A nanobody against an archaeal Lrp/AsnC family regulator

The surface this nanobody covers combines a helical stretch, rich in aromatic, aliphatic and acidic side chains, with neighbouring strands and a hydrophobic loop. It belongs to an archaeal transcriptional regulator of the Lrp/AsnC family, of which the sequence here may be a single domain. All structures and outcomes below reflect how a prediction model sees the interface, and none comes from an experiment.

Target sequence: MARGFVLIDVEPGKEMEAFRGFKRVKGVVEATPLLGDIDFLLIVEAETANDIAKIVINHIRKVVGVVSTKTLVEDEFLKHFEDLI

Starting nanobody: QVQLQQSGGGLVQAGGSLRLSCAASGRTSSILPVGWFRQAPGKEREFVGGIFWSDGTTTYADSVRGRFTISRDDAKATVYLQMNSLKPEDTAVYYCATLLILTVGLLRQLYLIWGQGTQVTVSS

Here is the predicted structure of the unmutated complex.
Amino acid sequence: MARGFVLIDVEPGKEMEAFRGFKRVKGVVEATPLLGDIDFLLIVEAETANDIAKIVINHIRKVVGVVSTKTLVEDEFLKHFEDLI
Amino acid sequence: QVQLQQSGGGLVQAGGSLRLSCAASGRTSSILPVGWFRQAPGKEREFVGGIFWSDGTTTYADSVRGRFTISRDDAKATVYLQMNSLKPEDTAVYYCATLLILTVGLLRQLYLIWGQGTQVTVSS
């Protein structure tokens, strides 16, 4: 199993629809709406890091309202969380 | 307000050991990662190692792997950095940091919180 953290910006006004969209994506184990520069933090689990990337590209990025995503796999998140906000 | 309180630094001879502590006060149920960082004089701050609060998963920088160990005590909301086989190159100010989600009323926010720093000096 691999774990990834996906930081998401959403078009203003689309937050609720995006939130519902994220909850429908297989592999998204948590979706947390946030205030500030980042609109959502998603936790994604899959068999491999490549599978996480596929989920992001093929499903998460296609959720209505998604403007941008940044994906940090587990090790990268621990190394770089100081730079995220 | 959440604060990180550090302790445990000091002066030690090469080959020795120290344990640093990083204790969180306030709302601790929202802690995501805890990371250890260090900054030597004239150098940029660098990652040492980190731990996810939820499951205790750890990652270490290559320069400390095998010598440093991170652990947690959930009851005390404390993370430890056990430093073994210390080298003069490990001399630095060590900082812990965390990213946490705080609920303020009906809203959620991410906060990056730093500890105050602890000097570690390793003499040859």
């Amino acid at each position: 199993m691999a774990r990834g953290f996906v930081l998401i910006d959403v078009e203003p006004g689309k937050e609720m629809e995006a939130f519902r969209g994220f909850k429908r994506v297989k592999g998204v184990v948590e979706a947390t709406p946030l205030l500030g520069d980042i609109d959502f933090l998603l936790i994604v689990e899959a068999e491999t890091a490549n599978d996480i990337a596929k989920i992001v590209i093929n499903h998460i990025r296609k959720v209505v309202g998604v403007v941008s995503t940044k994906t940090l796999v587990e090790d990268e998140f621990l190394k770089h969380f100081e730079d995220l906000i | 307000q959440v604060q990180l309180q550090q302790s445990g630094g000091g002066l030690v001879q090469a080959g020795g050991s120290l344990r640093l502590s990083c204790a969180a006060s306030g709302r601790t149920s929202s802690i995501l990662p805890v990371g250890w960082f260090r900054q030597a004089p004239g150098k940029e701050r660098e990652f040492v190692g980190g731990i996810f609060w939820s499951d205790g998963t750890t990652t270490y920088a290559d320069s400390v792997r095998g010598r440093f160990t991170i652990s947690r005590d959930d009851a005390k909301a404390t993370v430890y950095l056990q430093m073994n086989s210390l080298k003069p190159e490990d001399t630095a100010v060590y900082y812990c940091a965390t990213l946490l989600i705080l609920t303020v009323g009906l809203l959620r926010q991410l906060y990056l919180i730093w500890g105050q720093g602890t000097q570690v000096t390793v003499s040859s």

Numbering runs sequentially along each chain and follows no antibody scheme. At the start, the binder's CDR2 lies near the target's Arg3, Phe5 and Glu74. CDR1 and the framework cover the helical stretch around target Phe77, Leu78 and Phe81, and CDR3 reaches on to target Leu34, Leu35 and Ile85. Each mutant is compared with its parent, the best design up to that point.

1. What happens with isoleucine in place of the binder's Leu32 and tyrosine in place of its Leu112? Leu32, in CDR1, grazes target Leu41, while Leu112, in CDR3, rests against target Phe81, Glu82 and Ile85. The pair is predicted to be strongly deleterious. The model finds no reliable placement for the mutant. Tyrosine may be too bulky for the leucine's space, but either substitution could be responsible.

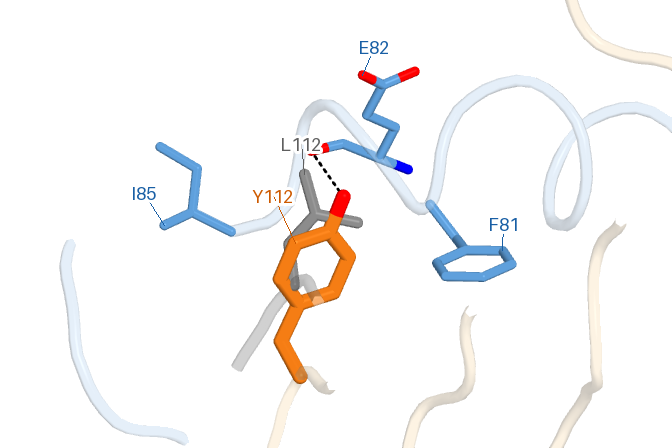
Tyrosine in place of binder Leu112 beside target Phe81, Glu82 and Ile85, with the old side chain gray, the new one orange and target residues blue. The close-ups each come from a single predicted structure, whose polar contacts are dashed; some don't hold up in repeat predictions, and the text doesn't count them.

2. How does the binder respond to arginine in place of Thr98? This CDR3 threonine only brushes target Phe81. Predicted binding is much weaker, and no dependable complex emerges. So faint an original contact explains little, though a long, charged side chain might disturb the base of CDR3.

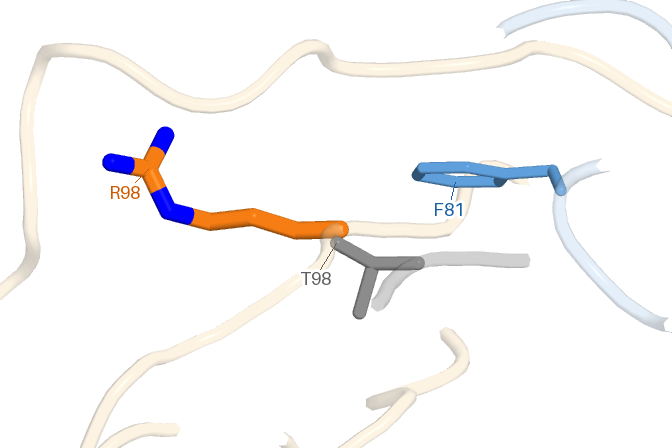
Arginine in place of binder Thr98, with target Phe81.

3. What follows from arginine in place of binder Thr57, together with isoleucine in place of Leu107? Thr57 of CDR2 lies against target Glu74, and Leu107 of CDR3 against target Leu35. The combination is predicted to be neutral, so the parent stays. Arg57 forms salt bridges with target Glu74 and Asp75, and Ile107 keeps the contact with Leu35. Exposed charge pairs may repay little more than the cost of shedding their water, although the two substitutions could also offset each other.

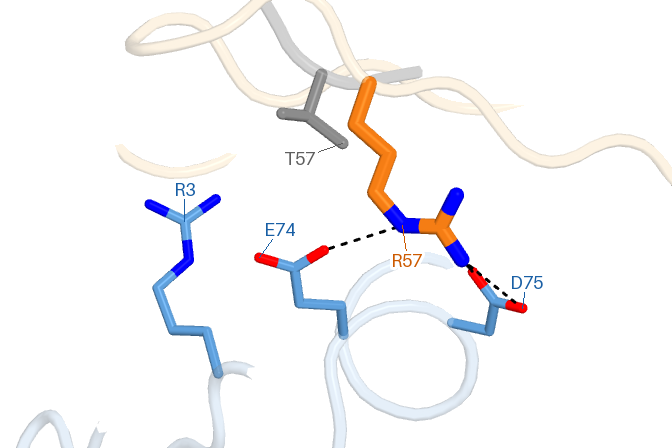
Arginine in place of binder Thr57, with target Arg3, Glu74 and Asp75.

4. What is the effect of aspartate in place of binder Ser54 and phenylalanine in place of Ile101? Ser54 in CDR2 has only a glancing contact with target Arg3, as does Ile101 in CDR3 with target Thr32. By the model, this mutant is more likely to bind, and it becomes the parent. Asp54 makes a salt bridge with Arg3 and Phe101 settles against target Leu41, while binder Thr57 leaves target Glu74. A complementary charge and a larger nonpolar surface are both plausible gains, and the credit cannot be divided.

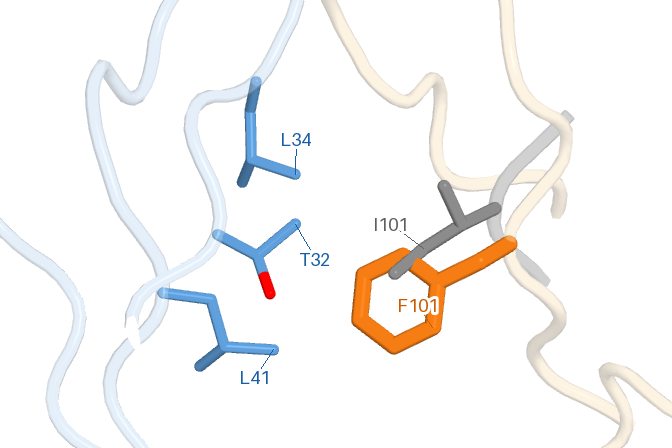
Phenylalanine in place of binder Ile101, with target Thr32, Leu34 and Leu41.

5. How does a mutant fare with serine in place of binder Gly35 and asparagine in place of Leu107? Gly35 of CDR1 just reaches target Phe81, and Leu107 now lies along target Pro33, Leu34 and Leu35. Predicted binding falls sharply, with no trustworthy arrangement of the two chains. Asparagine brings a polar amide to a greasy loop, and serine adds a side chain where space may be short. Either could do the damage.

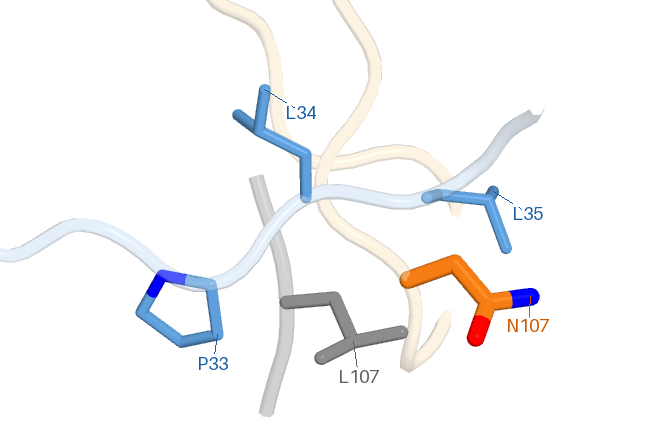
Asparagine in place of binder Leu107, overlaid on the parent's pose, with target Pro33, Leu34 and Leu35.

6. What comes of glutamate in place of binder Asp54 and methionine in place of Arg108? Asp54 pairs with target Arg3. Arg108, in CDR3, leans on target Thr32, and its backbone hydrogen-bonds to that of target Pro33 and Leu35. The model rates this mutant far less likely to bind and cannot place it with confidence. Methionine could make the same backbone bonds, so the cause may lie in the shape of the loop or in glutamate's longer reach.

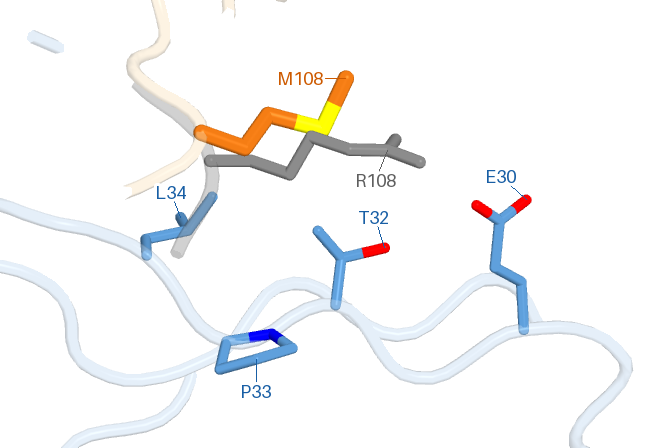
Methionine in place of binder Arg108, overlaid on the parent's pose, with target Glu30, Thr32, Pro33 and Leu34.

7. What if glutamate in place of binder Asp54 comes with tyrosine in place of Leu112? The aspartate bridges to target Arg3, and the leucine sits among target Phe81, Glu82 and Ile85. These substitutions are predicted to be severely deleterious, leaving no credible pose. Tyr112 has now fared badly with different partners, which suggests crowding against the target, but it has not been tested alone.

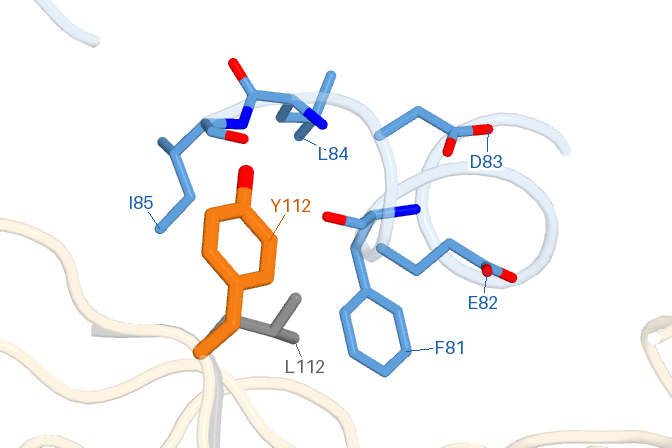
Tyrosine in place of binder Leu112, overlaid on the parent's pose, with target Phe81, Glu82 and Ile85 among the residues drawn.

8. Where do aspartate in place of binder Phe52 and isoleucine in place of Leu110 lead? The CDR2 phenylalanine nestles among target Phe5, Glu74, Phe77 and Leu78, and the CDR3 leucine touches target Leu34 and Ile85. Predicted binding is far weaker, and the binder's position becomes uncertain. Aspartate is the likelier cause, since it would put a negative charge in a largely hydrophobic hollow beside Glu74. A contribution from Ile110 cannot be excluded.

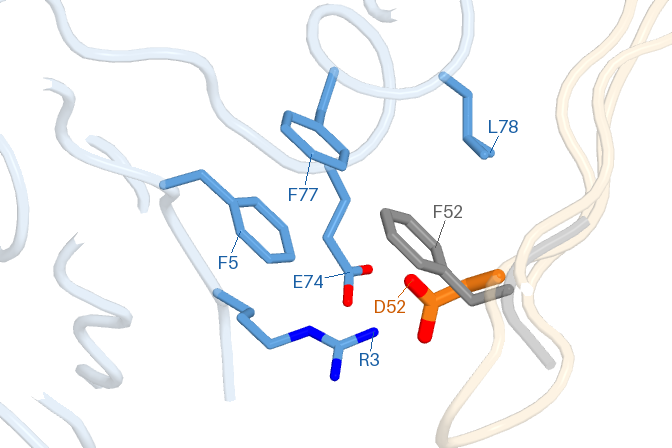
Aspartate in place of binder Phe52, overlaid on the parent's pose, with target Arg3, Phe5, Glu74, Phe77 and Leu78.

9. What does alanine in place of binder Tyr111 do? The tyrosine, in CDR3, skims target Ile85. Predicted binding is essentially unchanged, and the parent is kept. Alanine makes the same marginal contact, so the ring seems to add little in this design.

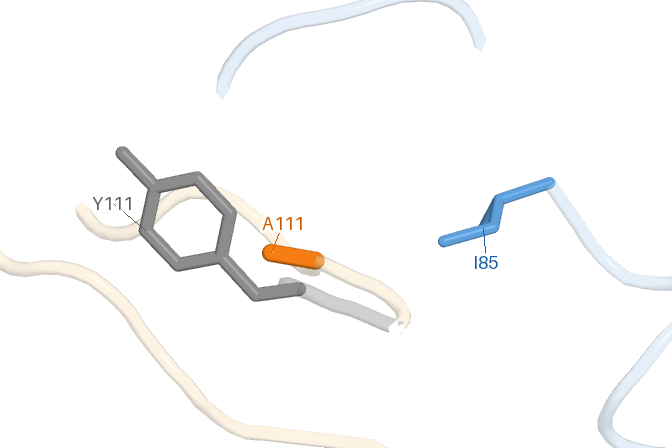
Alanine in place of binder Tyr111, with target Ile85.

10. How does tyrosine in place of binder Asp54 compare? The aspartate holds a salt bridge with target Arg3. This mutant is less likely to bind, by the model. Tyr54 lies against Arg3 and hydrogen-bonds to it, but has no charge to offer. As the only substitution, it shows that aspartate is preferred to tyrosine here, probably for the charge pairing.

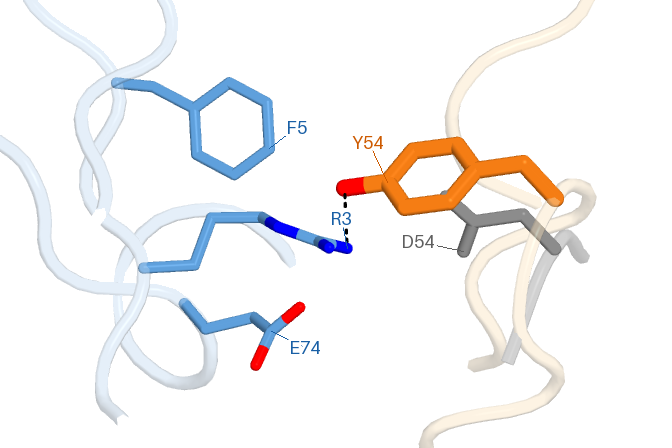
Tyrosine in place of binder Asp54, with target Arg3, Phe5 and Glu74.

11. What results from leucine in place of binder Phe52 and glutamate in place of Asp54? Phe52 contacts target Phe5, Glu74, Phe77 and Leu78, and Asp54 pairs with target Arg3. Predicted binding is weaker. Both new residues keep those partners, so glutamate can form the salt bridge. Elsewhere, binder Leu32 meets target Ile43 and Phe77, while binder Phe101 loses target Leu41. Leucine may fill the hollow less fully, or glutamate may alter the spacing of the chains.

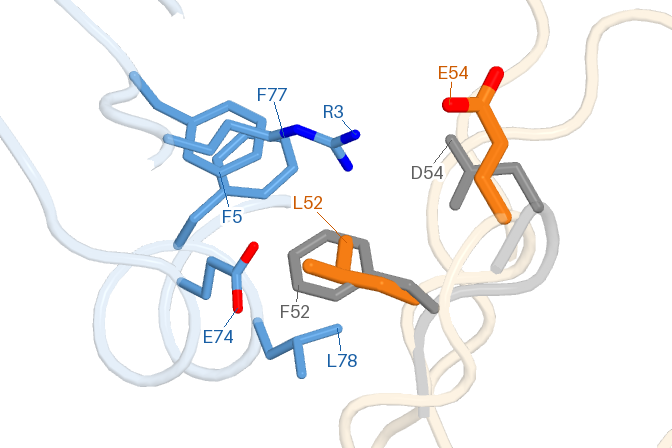
Leucine in place of binder Phe52 and glutamate in place of Asp54, with target Arg3, Phe5, Glu74, Phe77 and Leu78.

12. What changes with phenylalanine in place of binder Ile51? This CDR2 residue hardly reaches target Leu78. The substitution is predicted to be highly deleterious. Phe51 is just as remote from Leu78, and binder Leu99 loses target Ile85, which scarcely accounts for so large a drop. Position 51 usually points into a nanobody's core, where a ring might distort the support for CDR2.

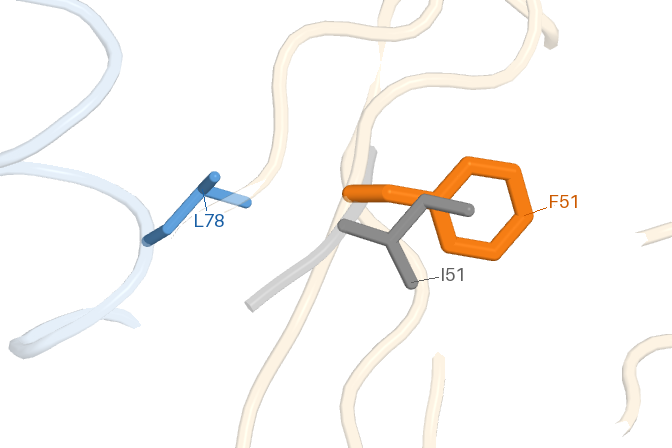
Phenylalanine in place of binder Ile51, with target Leu78.

13. How is the interface affected by valine in place of the binder's Pro33? This CDR1 proline sits on target Phe77 and Phe81. The substitution is predicted to be beneficial, and the mutant is the new parent. Val33 keeps both rings and adds target Leu78. Binder Leu32 gains target Ile43 and Phe77, binder Leu110 exchanges target Ile85 for Thr32, and binder Phe101 leaves target Leu41. The branched side chain probably fits this hydrophobic face better, and removing proline may also relax the backbone.

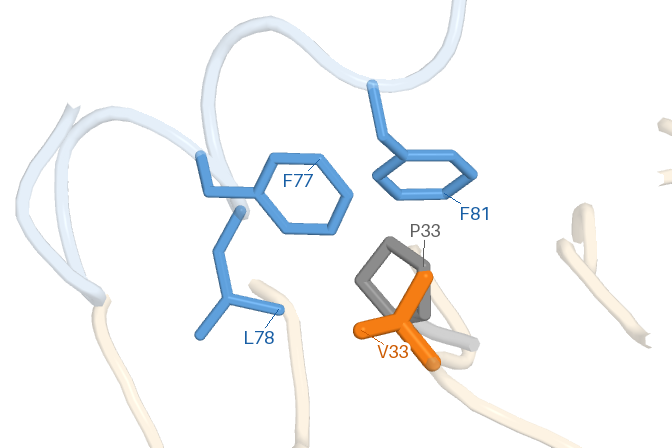
Valine in place of binder Pro33, with target Phe77, Leu78 and Phe81.

14. What does alanine in place of binder Tyr111 do now that Val33 is present? In this parent the tyrosine has no consistent contact with the target. Predicted binding is stronger, and the alanine is carried forward. Ala111 only grazes target Ile85, but binder Phe101 moves from target Glu30 to Leu34 and Leu41, and binder Val104 reaches target Leu35. Binder Leu32 gives up target Ile43 and Phe77. Removing the ring may let CDR3 settle better. Since the same substitution was neutral in mutant 9, its value appears to depend on the background.

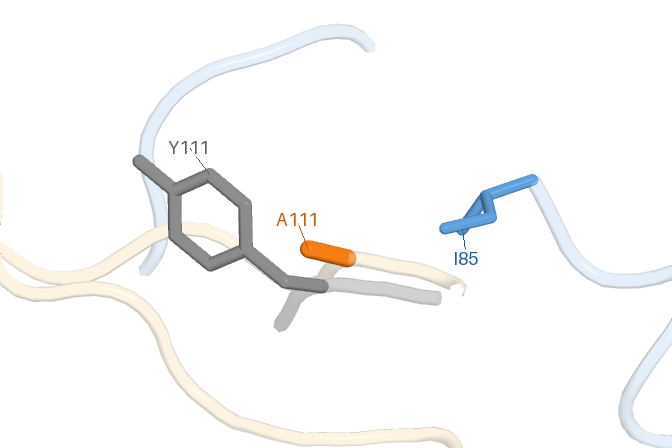
Alanine in place of binder Tyr111, with target Ile85 and the earlier binder overlaid on the new pose.

15. What is the outcome of tryptophan in place of binder Gly50? The glycine, in CDR2, is in faint contact with target Leu78. By the model, binding becomes much less likely. Trp50 reaches target Phe5 and Phe77, but the whole binder moves. Its Leu32 and Val33 meet target Phe5, its Phe37 meets target Phe77, and Val33 loses target Phe77, Leu78 and Phe81. The large ring apparently cannot fit without displacing the existing interface.

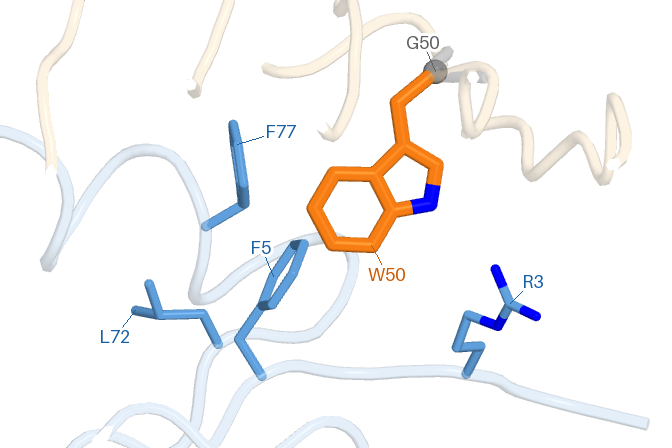
Tryptophan in place of binder Gly50, with target Arg3, Phe5, Leu72 and Phe77 and the earlier binder overlaid on the new pose.

16. What happens when aspartate in place of binder Phe52 accompanies isoleucine in place of Leu99? Phe52 touches target Arg3, Phe5, Glu74, Phe77 and Leu78, while Leu99 of CDR3 covers target Phe77 and Phe81. Predicted binding is greatly weakened. Asp52 forms a salt bridge with Arg3 but abandons the other partners, and Ile99 keeps its own and adds Leu78. The binder shifts, its Val33 losing target Phe81 and its Phe37 losing Phe81 and Glu82. As in mutant 8, the missing ring is the likely cause, though again it is not isolated.

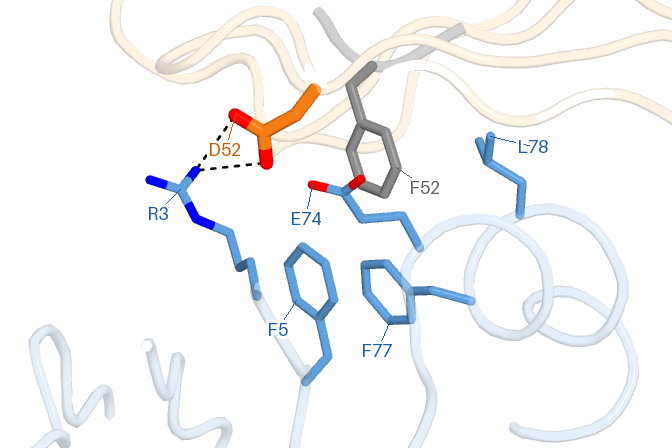
Aspartate in place of binder Phe52, with target Arg3, Phe5, Glu74, Phe77 and Leu78.

17. How does the design respond to isoleucine in place of binder Gly35? The glycine lies just within reach of target Phe81. This substitution is predicted to be strongly deleterious, and the model settles on no convincing complex. Together with the serine in mutant 5, it suggests that there is little room for a side chain here, whether polar or hydrophobic.

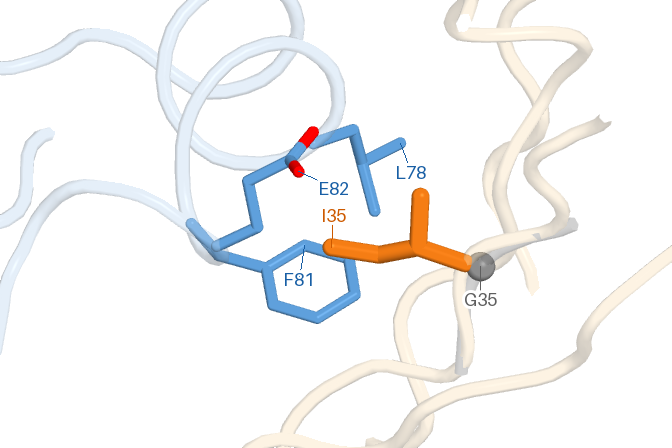
Isoleucine in place of binder Gly35, overlaid on the parent's pose, with target Leu78, Phe81 and Glu82.

The best design overall is mutant 14, which differs from the start by Val33, Asp54, Phe101 and Ala111. Its interface is modelled with confidence, and its predicted binding is far stronger than that of the starting nanobody.

Final nanobody: QVQLQQSGGGLVQAGGSLRLSCAASGRTSSILVVGWFRQAPGKEREFVGGIFWDDGTTTYADSVRGRFTISRDDAKATVYLQMNSLKPEDTAVYYCATLLFLTVGLLRQLALIWGQGTQVTVSS

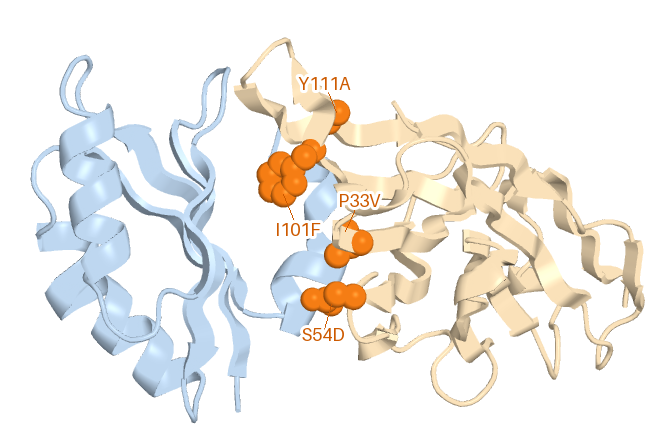
The final complex, with the target pale blue, the binder pale orange and the side chains that differ from the start as orange spheres.

The predictions favor a close, nonpolar cover for the target's Phe77, Leu78 and Phe81. Binder Val33, Phe52 and Leu99 supply it, alongside Ala97, Leu112 and the framework's Phe37 and Phe47, although the last four positions are mostly untested. Valine is preferred to proline at 33, and phenylalanine remains the best-supported choice at 52. Target Leu34, Leu35, Leu41 and Ile85 take hydrophobic CDR3 side chains at 101, 104, 107 and 110, with a backbone hydrogen bond from binder Arg108 to Leu35. A small residue at 111 can help. At the edges, binder Asp54 and Asp55 pair with target Arg3, though Asp55 also lies near the like-charged Glu74, and binder Arg45 pairs with target Glu82.

The predictions disfavor bulk at binder Gly35, Gly50 and Ile51, arginine at 98 and tyrosine at 54. Aspartate at 52, glutamate at 54, asparagine at 107, methionine at 108 and tyrosine at 112 also warrant caution, though each appears only alongside another substitution. In the model, a new contact is worth having only when the hydrophobic centre of the interface stays seated.